# Mutating a minibinder against UBX domain-containing protein 5

The target was UBX domain-containing protein 5 from *Caenorhabditis*.

Target sequence: MPTNNHVQKEKFAEDRALLSQQNKEYAESLAKDIAKKEEKDKIRFEAEQKELRKKTIQDYREKLKGTVSQGPLRLLVRYPNGSRLILSFSPSQPMTSLFDAIILNPACPDYFSVRSVYPRAEIHCYPAWYHTIFNAEFKDETEKGANNVAKETNEVKCLETIPNNSILYVNLIQ

Starting binder: SRRKQIEAYILEKLLRILNEQIYRLRRRIRRLKRGDGKPHSKEVEYYEKQLRKLKKRYRFILREYKRAKREDS

In silico complex, binder last:
């Protein structure tokens, strides 16, 4: 049986243990609240980026209305919904003229890639600003999207590099 | 040309939006540093990393805008 002096020491030890446990629980609750706030703020930031992307594409399409292209280069474009579009260009037109014609069609998703089948390759027709909005906003997996950054000079490439009568697929990027 | 005018229009719009986002993020960082009293928190580090990304995009778009404006004239 503990003496009165020994009982008092055990009571002090129990009080310090209780206070320590309360401090630990408080710290854990605070850490949980901070993590929850960080997740909420991340979601809001991502939503703002999505709205920026949507509005920019909407404005670009509006500015493109009425754009027409003609010429001997013929390309067949297949959209994700199954619709098809035959486009005609002068081979001397820049790659971004293809991008403009593709995105102008209502069947075109806001964020997409363009691939040929024969030869199997991605067609880098994107304007310089296009991927800066999307790749950094969607995923920190940008190590796989490094090829899109190299398109800052693609304005010099002309459509003549695409074989006549090529079939191009528009693929949705999530 | 019309294409260069459209490009300049889009780039200018992006600059305004990016500038707004940078401003709001700086304000958020300042509030977090005052309110918490811990300037090295992981929340602050996360937003400072996002701010650096936004500034890089802003500088890139600004260069493209200046180029597009020069070629339009």
């Amino acid at each position: 049986m503990p003496t009165n002096n020994h009982v008092q020491k055990e009571k002090f030890a129990e009080d310090r243990a209780l206070l320590s446990q309360q401090n630990k629980e408080y710290a854990e609750s605070l850490a949980k609240d901070i993590a929850k706030k960080e997740e909420k703020d991340k979601i809001r930031f991502e939503a703002e980026q999505k709205e920026l992307r949507k509005k920019t594409i909407q404005d670009y399409r509006e500015k493109l209305k009425g754009t027409v292209s003609q010429g001997p280069l013929r390309l067949l474009v297949r959209y994700p919904n199954g619709s098809r579009l035959i486009l005609s260009f002068s081979p001397s037109q820049p790659m971004t003229s293809l991008f403009d014609a593709i995105i102008l069609n209502p069947a075109c998703p806001d964020y997409f890639s363009v691939r040929s089948v024969y030869p199997r390759a991605e067609i880098h027709c994107y304007p310089a600003w296009y991927h800066t909005i999307f790749n950094a906003e969607f995923k920190d997996e940008t190590e796989k999207g490094a090829n899109n950054v190299a398109k800052e000079t693609n304005e010099v490439k002309c459509l003549e590099t695409i074989p006549n009568n090529s079939i191009l697929y528009v693929n949705l990027i999530q | 040309s019309r294409r260069k005018q459209i490009e300049a229009y889009i780039l200018e719009k992006l600059l305004r939006i990016l500038n707004e986002q940078i401003y709001r993020l700086r304000r958020r960082i300042r509030r977090l540093k005052r309110g918490d009293g811990k300037p090295h928190s992981k929340e602050v580090e996360y937003y400072e990393k996002q701010l650096r990304k936004l500034k890089k995009r802003y500088r890139f778009i600004l260069r493209e805008y200046k180029r597009a404006k020069r070629e339009d004239s």

All structures and outcomes here were computed, with each mutation judged at a predicted interface, and none was measured.

## Step 1: Lys42His and Glu64Met

Both mutations lay in the binder's second helix. Lys42 had no consistent partner, while Glu64 rested against the target's Ala128.

With the pair in place, the predicted hold on the target was essentially unchanged, and the starting design remained the incumbent. His42 found no steady partner either, and Met64 still met Ala128. The binder shifted, bringing its Tyr9 to the target's Asp59 and its Gln21 to Phe45, but giving up contacts with Glu38, Lys42 and Thr132 of the target. These gains and losses may have cancelled.

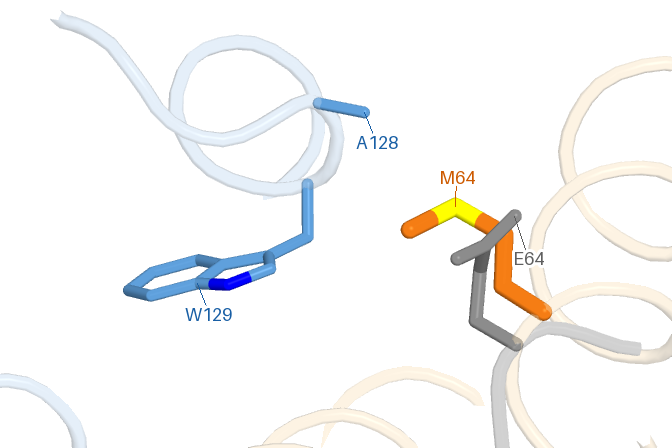
Glu64Met near the target's Ala128 and Trp129, with the old side chain in gray, the new one in orange and target residues in blue. In every panel, a dashed line is a polar contact in that particular model; the text follows the consensus of the predictions, so the two can differ.

## Step 2: Arg3Glu

Arg3, at the start of the first helix, lay against the target's Thr96, hydrogen-bonded to its side chain and backbone, and formed a salt bridge with Asp100.

When Arg3Glu was introduced, predicted binding weakened greatly, and the mutation was dropped. The binder could no longer be placed reliably on the target. Glutamate cannot donate arginine's hydrogen bonds and would put a negative charge near Asp100, so the reversal probably turned an anchor into a repulsion.

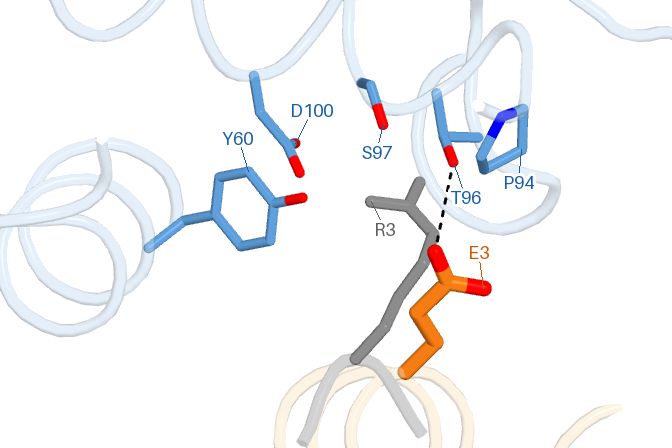
Arg3Glu with the target's Tyr60, Thr96 and Asp100.

## Step 3: Glu64Gln

This mutation removed the charge from Glu64, the neighbor of the target's Ala128, while preserving its shape.

Glu64Gln was about neutral for predicted binding and was not kept. Gln64 stayed against Ala128, and the target's Thr132 exchanged the binder's Phe60 for Ile61. Since methionine had also been tolerated, this contact seemed to need no particular charge.

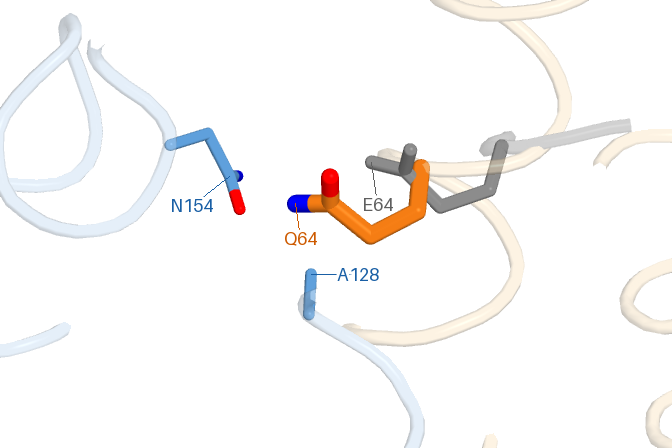
Glu64Gln with the target's Ala128 and Asn154.

## Step 4: Lys13Phe and Arg67Trp

Aromatic rings replaced basic side chains on both helices. Lys13 had lain along the target's Asp59 and paired with its charge, and Arg67 had made a salt bridge to the target's Glu155.

The mutations left a much weaker binder in the prediction, and the incumbent stood. No trustworthy arrangement of the complex emerged. Neither ring could replace an ionic interaction, which may explain the loss, but this step could not divide the blame between them.

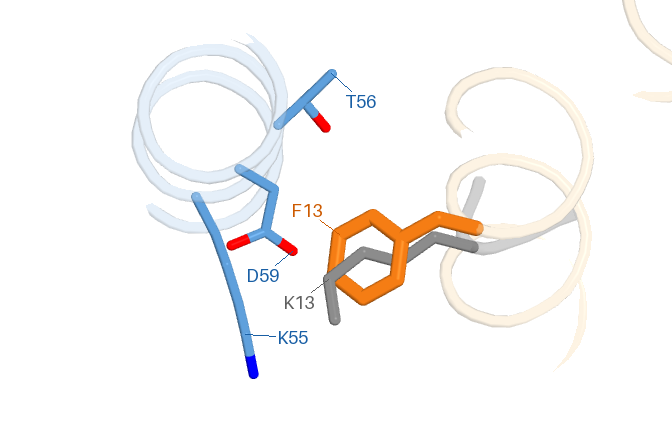
Lys13Phe with the target's Lys55, Thr56 and Asp59.

## Step 5: Arg28Tyr and Gln50Trp

Arg28, in the first helix, only grazed the target's Asp41. Gln50, in the second, was just within reach of the target's Phe45.

With these mutations, the modelled grip stayed about the same, so neither was retained. Tyr28 remained marginal, whereas Trp50 settled against Phe45, and the binder's His40 reached the target's Leu30 and Ile34. However, the binder's Arg3 lost its salt bridge to Asp100, and its Tyr46 left the target's Lys42. The added packing may simply have been offset.

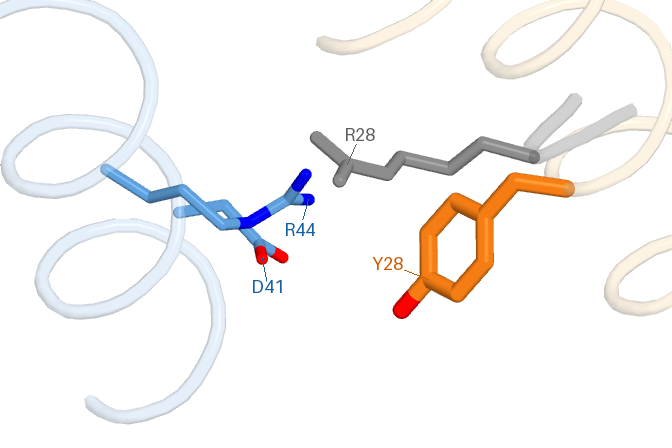
Arg28Tyr with the target's Asp41 and Arg44.

## Step 6: Lys13Trp

Lys13, the binder's salt-bridge partner for the target's Asp59, was now mutated alone.

On introducing Lys13Trp, computed binding fell sharply, and the incumbent was unchanged. The model gave no dependable placement for the binder. Both aromatic replacements at this position had now accompanied a large loss, suggesting that Asp59 favored a flexible, positive neighbor over a bulky, uncharged ring. The contribution of Arg67Trp in step 4 remained unknown.

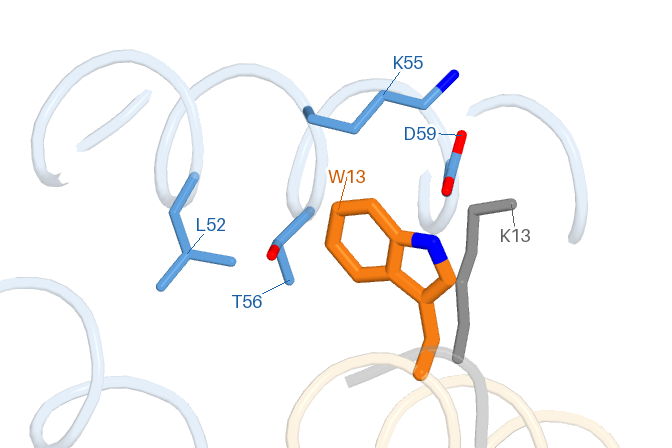
Lys13Trp with the target's Leu52, Lys55, Thr56 and Asp59.

## Step 7: Arg3Trp and Ile17Trp

Both sites were in the first helix, where Arg3 engaged the target's Thr96 and Asp100, and Ile17 made a hydrophobic contact with the target's Leu52.

The pair was strongly unfavorable for predicted binding and was discarded. The complex was too uncertain for new contacts to be read. Losing the arginine was a plausible cause, given step 2, although tryptophan at position 17 might also have crowded Leu52.

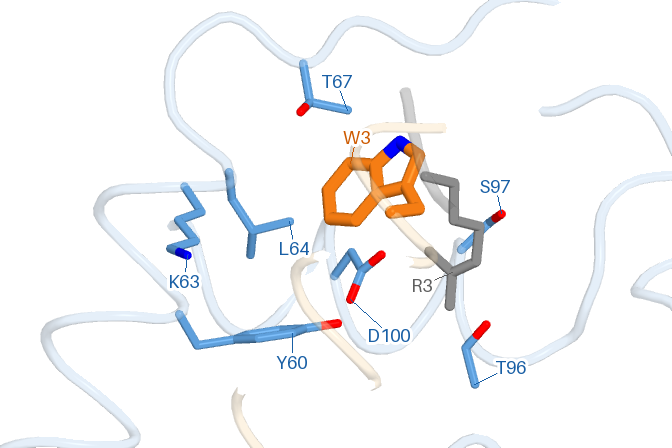
Arg3Trp with the target's Tyr60, Lys63, Thr96 and Asp100.

## Step 8: Leu11Phe and Gln21Glu

In the first helix, Leu11 leaned on the target's Trp129, and Gln21 hydrogen-bonded to the target's Gln49.

The mutations left a binder predicted to be about equally good, and the incumbent stayed. Phe11 touched both Trp129 and Ala128, while Glu21 gave up the hydrogen bond and lay against the target's Phe45. The binder moved, gaining contact with the target's Leu52 but loosening near Tyr60, Lys63 and Lys65. A larger hydrophobic residue apparently fitted at position 11, at least in this pairing.

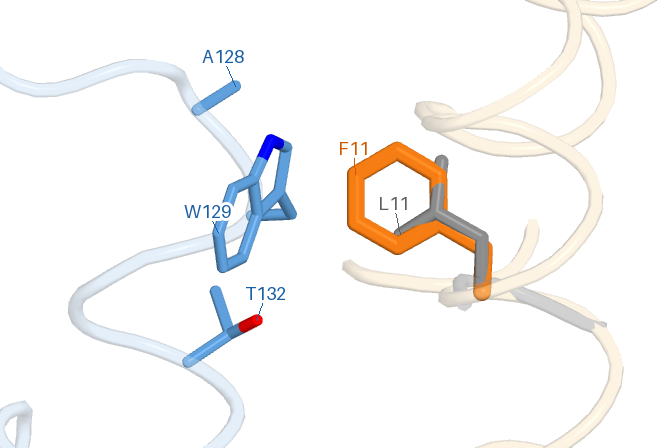
Leu11Phe with the target's Ala128, Trp129 and Thr132, the old binder superposed on the new pose.

## Step 9: Leu14Arg and Leu54Asp

Leu14, in the first helix, nestled among the target's Thr56, Trp129 and Ile133. Leu54, in the second, sat against the target's Phe45.

With both leucines replaced, the predicted hold loosened greatly, and the variant was set aside. No credible docking remained. Burying a charge against a largely nonpolar surface costs hydration with little in return, so either mutation, or both, could have been responsible.

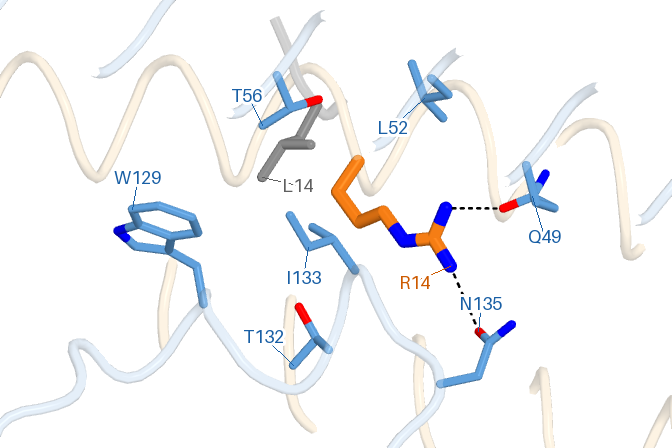
Leu14Arg with the target's Leu52, Thr56, Trp129 and Ile133.

## Step 10: Leu11Ala

Here Leu11, which touched the target's Trp129, was trimmed to a methyl side chain.

When Leu11Ala was introduced, predicted binding weakened plainly, though less than in the previous step, and the leucine was kept. The binder's position became uncertain. Alanine suits a helix well, so the likelier problem was lost coverage of Trp129. That reading also fitted the tolerance of phenylalanine in step 8.

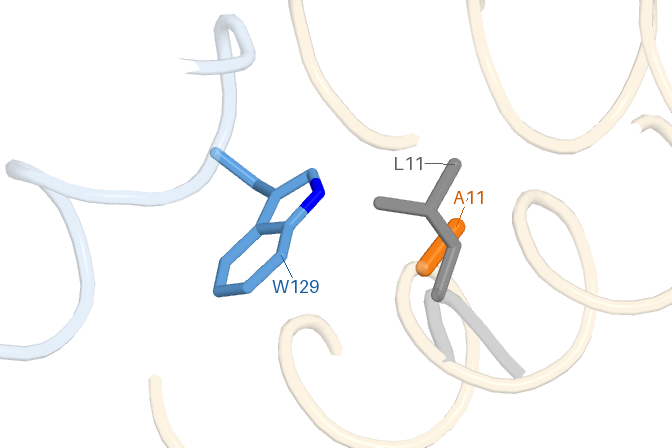
Leu11Ala beside the target's Trp129.

## Step 11: Glu43Ile

Glu43, early in the second helix, pressed against the target's Glu38, with its negative charge close to both that residue and Asp41.

Glu43Ile was strongly favorable for predicted binding, and this design became the incumbent. Ile43 kept the contact with Glu38 and also reached the target's Lys42, while farther along the helix the binder's Phe60 met the target's Phe138. The gain probably came from removing repulsion at an acidic patch, while offering a nonpolar surface to the aliphatic stems of the target's side chains.

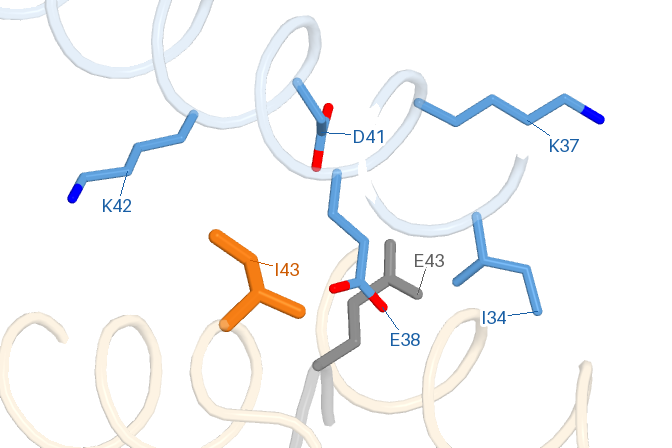
Glu43Ile with the target's Glu38, Asp41 and Lys42.

## Step 12: Arg57Gln

In the starting design, Arg57 of the second helix had hydrogen-bonded to the target's Gln49. In the new incumbent, it instead bonded to the backbone of Thr132 and lay against Thr132 and Phe138.

Arg57Gln left the binder about as good in the prediction and was not adopted at this step. Gln57 preserved the interactions with Thr132 and traded Phe138 for a hydrogen bond to the target's Asn135. An amide can also donate to a backbone carbonyl, which may be why the charge was dispensable.

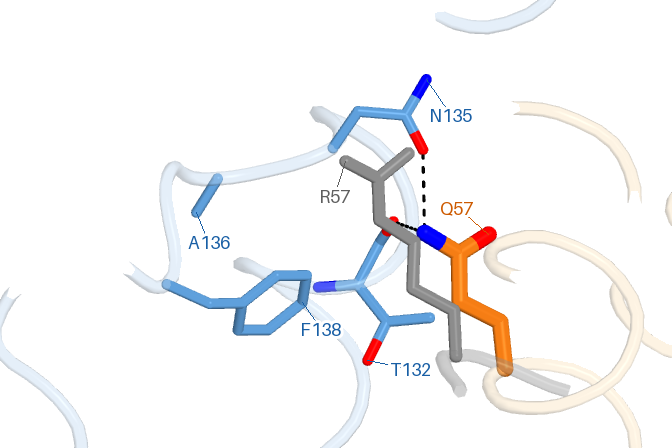
Arg57Gln with the target's Thr132, Asn135 and Phe138.

## Step 13: Tyr47Trp and Arg57Gln

Arg57Gln, at the Thr132 and Phe138 contact, was now combined with another mutation in the second helix. Tyr47 had rested on the target's Phe45 and hydrogen-bonded to the Asp41 side chain and the backbone of Asp41 and Lys42.

With the pair, the modelled hold tightened plainly, and both mutations joined Ile43 in the incumbent. Trp47 spread across the target's Asp41, Lys42 and Phe45 and hydrogen-bonded to Glu38, while Gln57 retained the arginine's contacts. The first helix also readjusted: Arg3 and Glu7 gained hydrogen bonds to the target's Tyr60 and Trp129, respectively, as Ile10 and Leu14 left Trp129.

Because Arg57Gln alone had been neutral, the broader tryptophan ring was the likelier source of the gain, although the mutations may have cooperated.

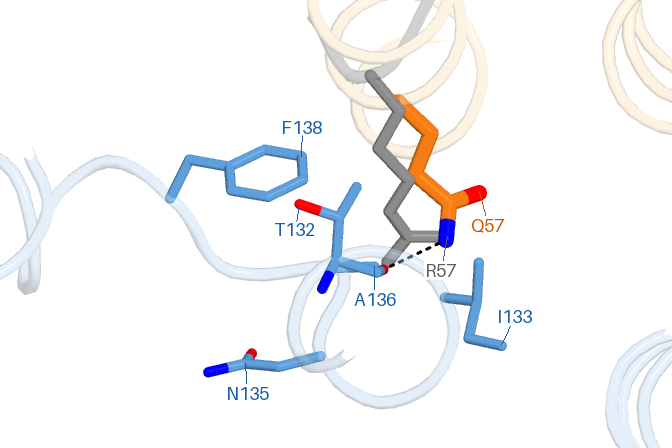
Arg57Gln with the target's Thr132, Ile133, Asn135 and Phe138.

## Step 14: Gln50Ala and Lys56Arg

In the incumbent's second helix, Gln50 touched the target's Phe45, and Lys56 lay against the target's Phe138.

When these mutations were introduced, predicted binding stayed about the same, and neither was carried forward. Ala50 still reached Phe45. Arg56 formed a salt bridge with the target's Glu137, but both it and Gln57 were now clear of Phe138. The new charge pair may have merely compensated for the lost packing.

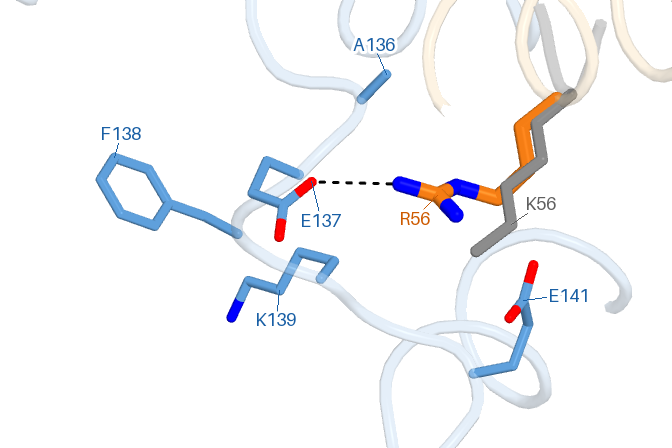
Lys56Arg with the target's Glu137 and Phe138.

## Step 15: Arg28Lys

By now the binder's Arg28 lay against the target's Asp41 and formed a salt bridge with it, while sitting near the like charge of Lys37.

Arg28Lys was about neutral for computed binding, and the incumbent stood. Lys28 paired with both Glu38 and Asp41 but remained close to Lys37. The electrostatic balance had probably changed little.

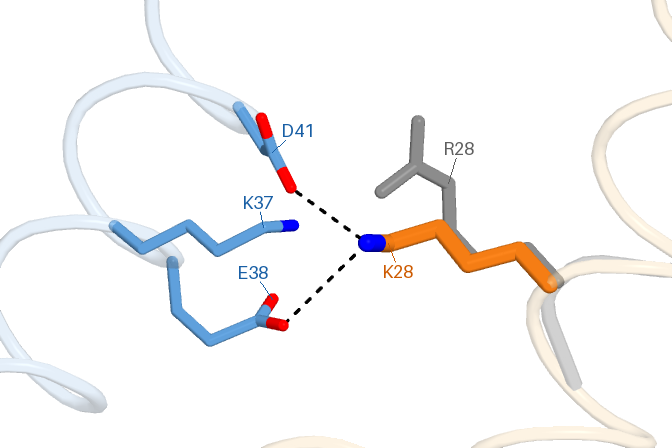
Arg28Lys with the target's Lys37, Glu38 and Asp41.

## The final design and what the target wants

The best design came from step 13 and carried Glu43Ile, Tyr47Trp and Arg57Gln. Its interface was confidently modelled, and it was predicted to bind far better than the start.

Final binder: SRRKQIEAYILEKLLRILNEQIYRLRRRIRRLKRGDGKPHSKIVEYWEKQLRKLKKQYRFILREYKRAKREDS

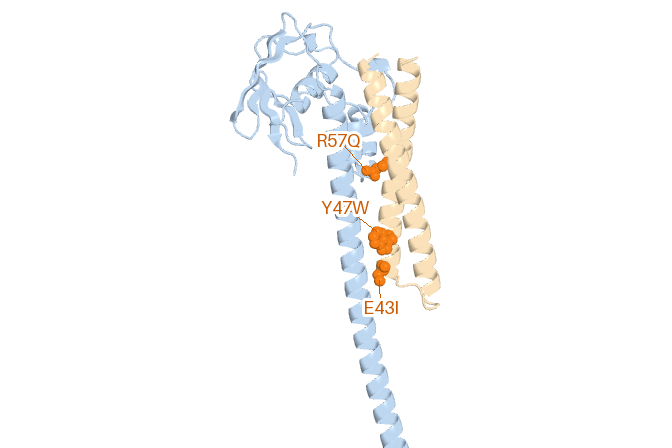
The final complex, with the target in pale blue, the binder in pale orange and the mutated side chains as orange spheres.

On the first helix, the predictions favored arginine at position 3 for the target's Asp100 and Thr96, lysine at 13 for Asp59, and a sizeable hydrophobic residue at 11 for Trp129. They also favored keeping Leu14 and Ile17, which ended against the target's Leu52, and Leu54 against Phe45, though these were changed only in pairs.

On the second helix, they favored nonpolar isoleucine at 43 beside the target's Glu38, and tryptophan at 47 across Asp41, Lys42 and Phe45, tested only alongside Gln57. Either arginine or glutamine served at 57 to bond with the Thr132 backbone, and positions 28, 50 and 64 appeared permissive.

The predictions argued against acidic residues facing the target's Glu38, Asp41 or Asp100, aromatic rings in place of the basic anchors, charges on the hydrophobic contacts, and shrinking the side chain that covered Trp129.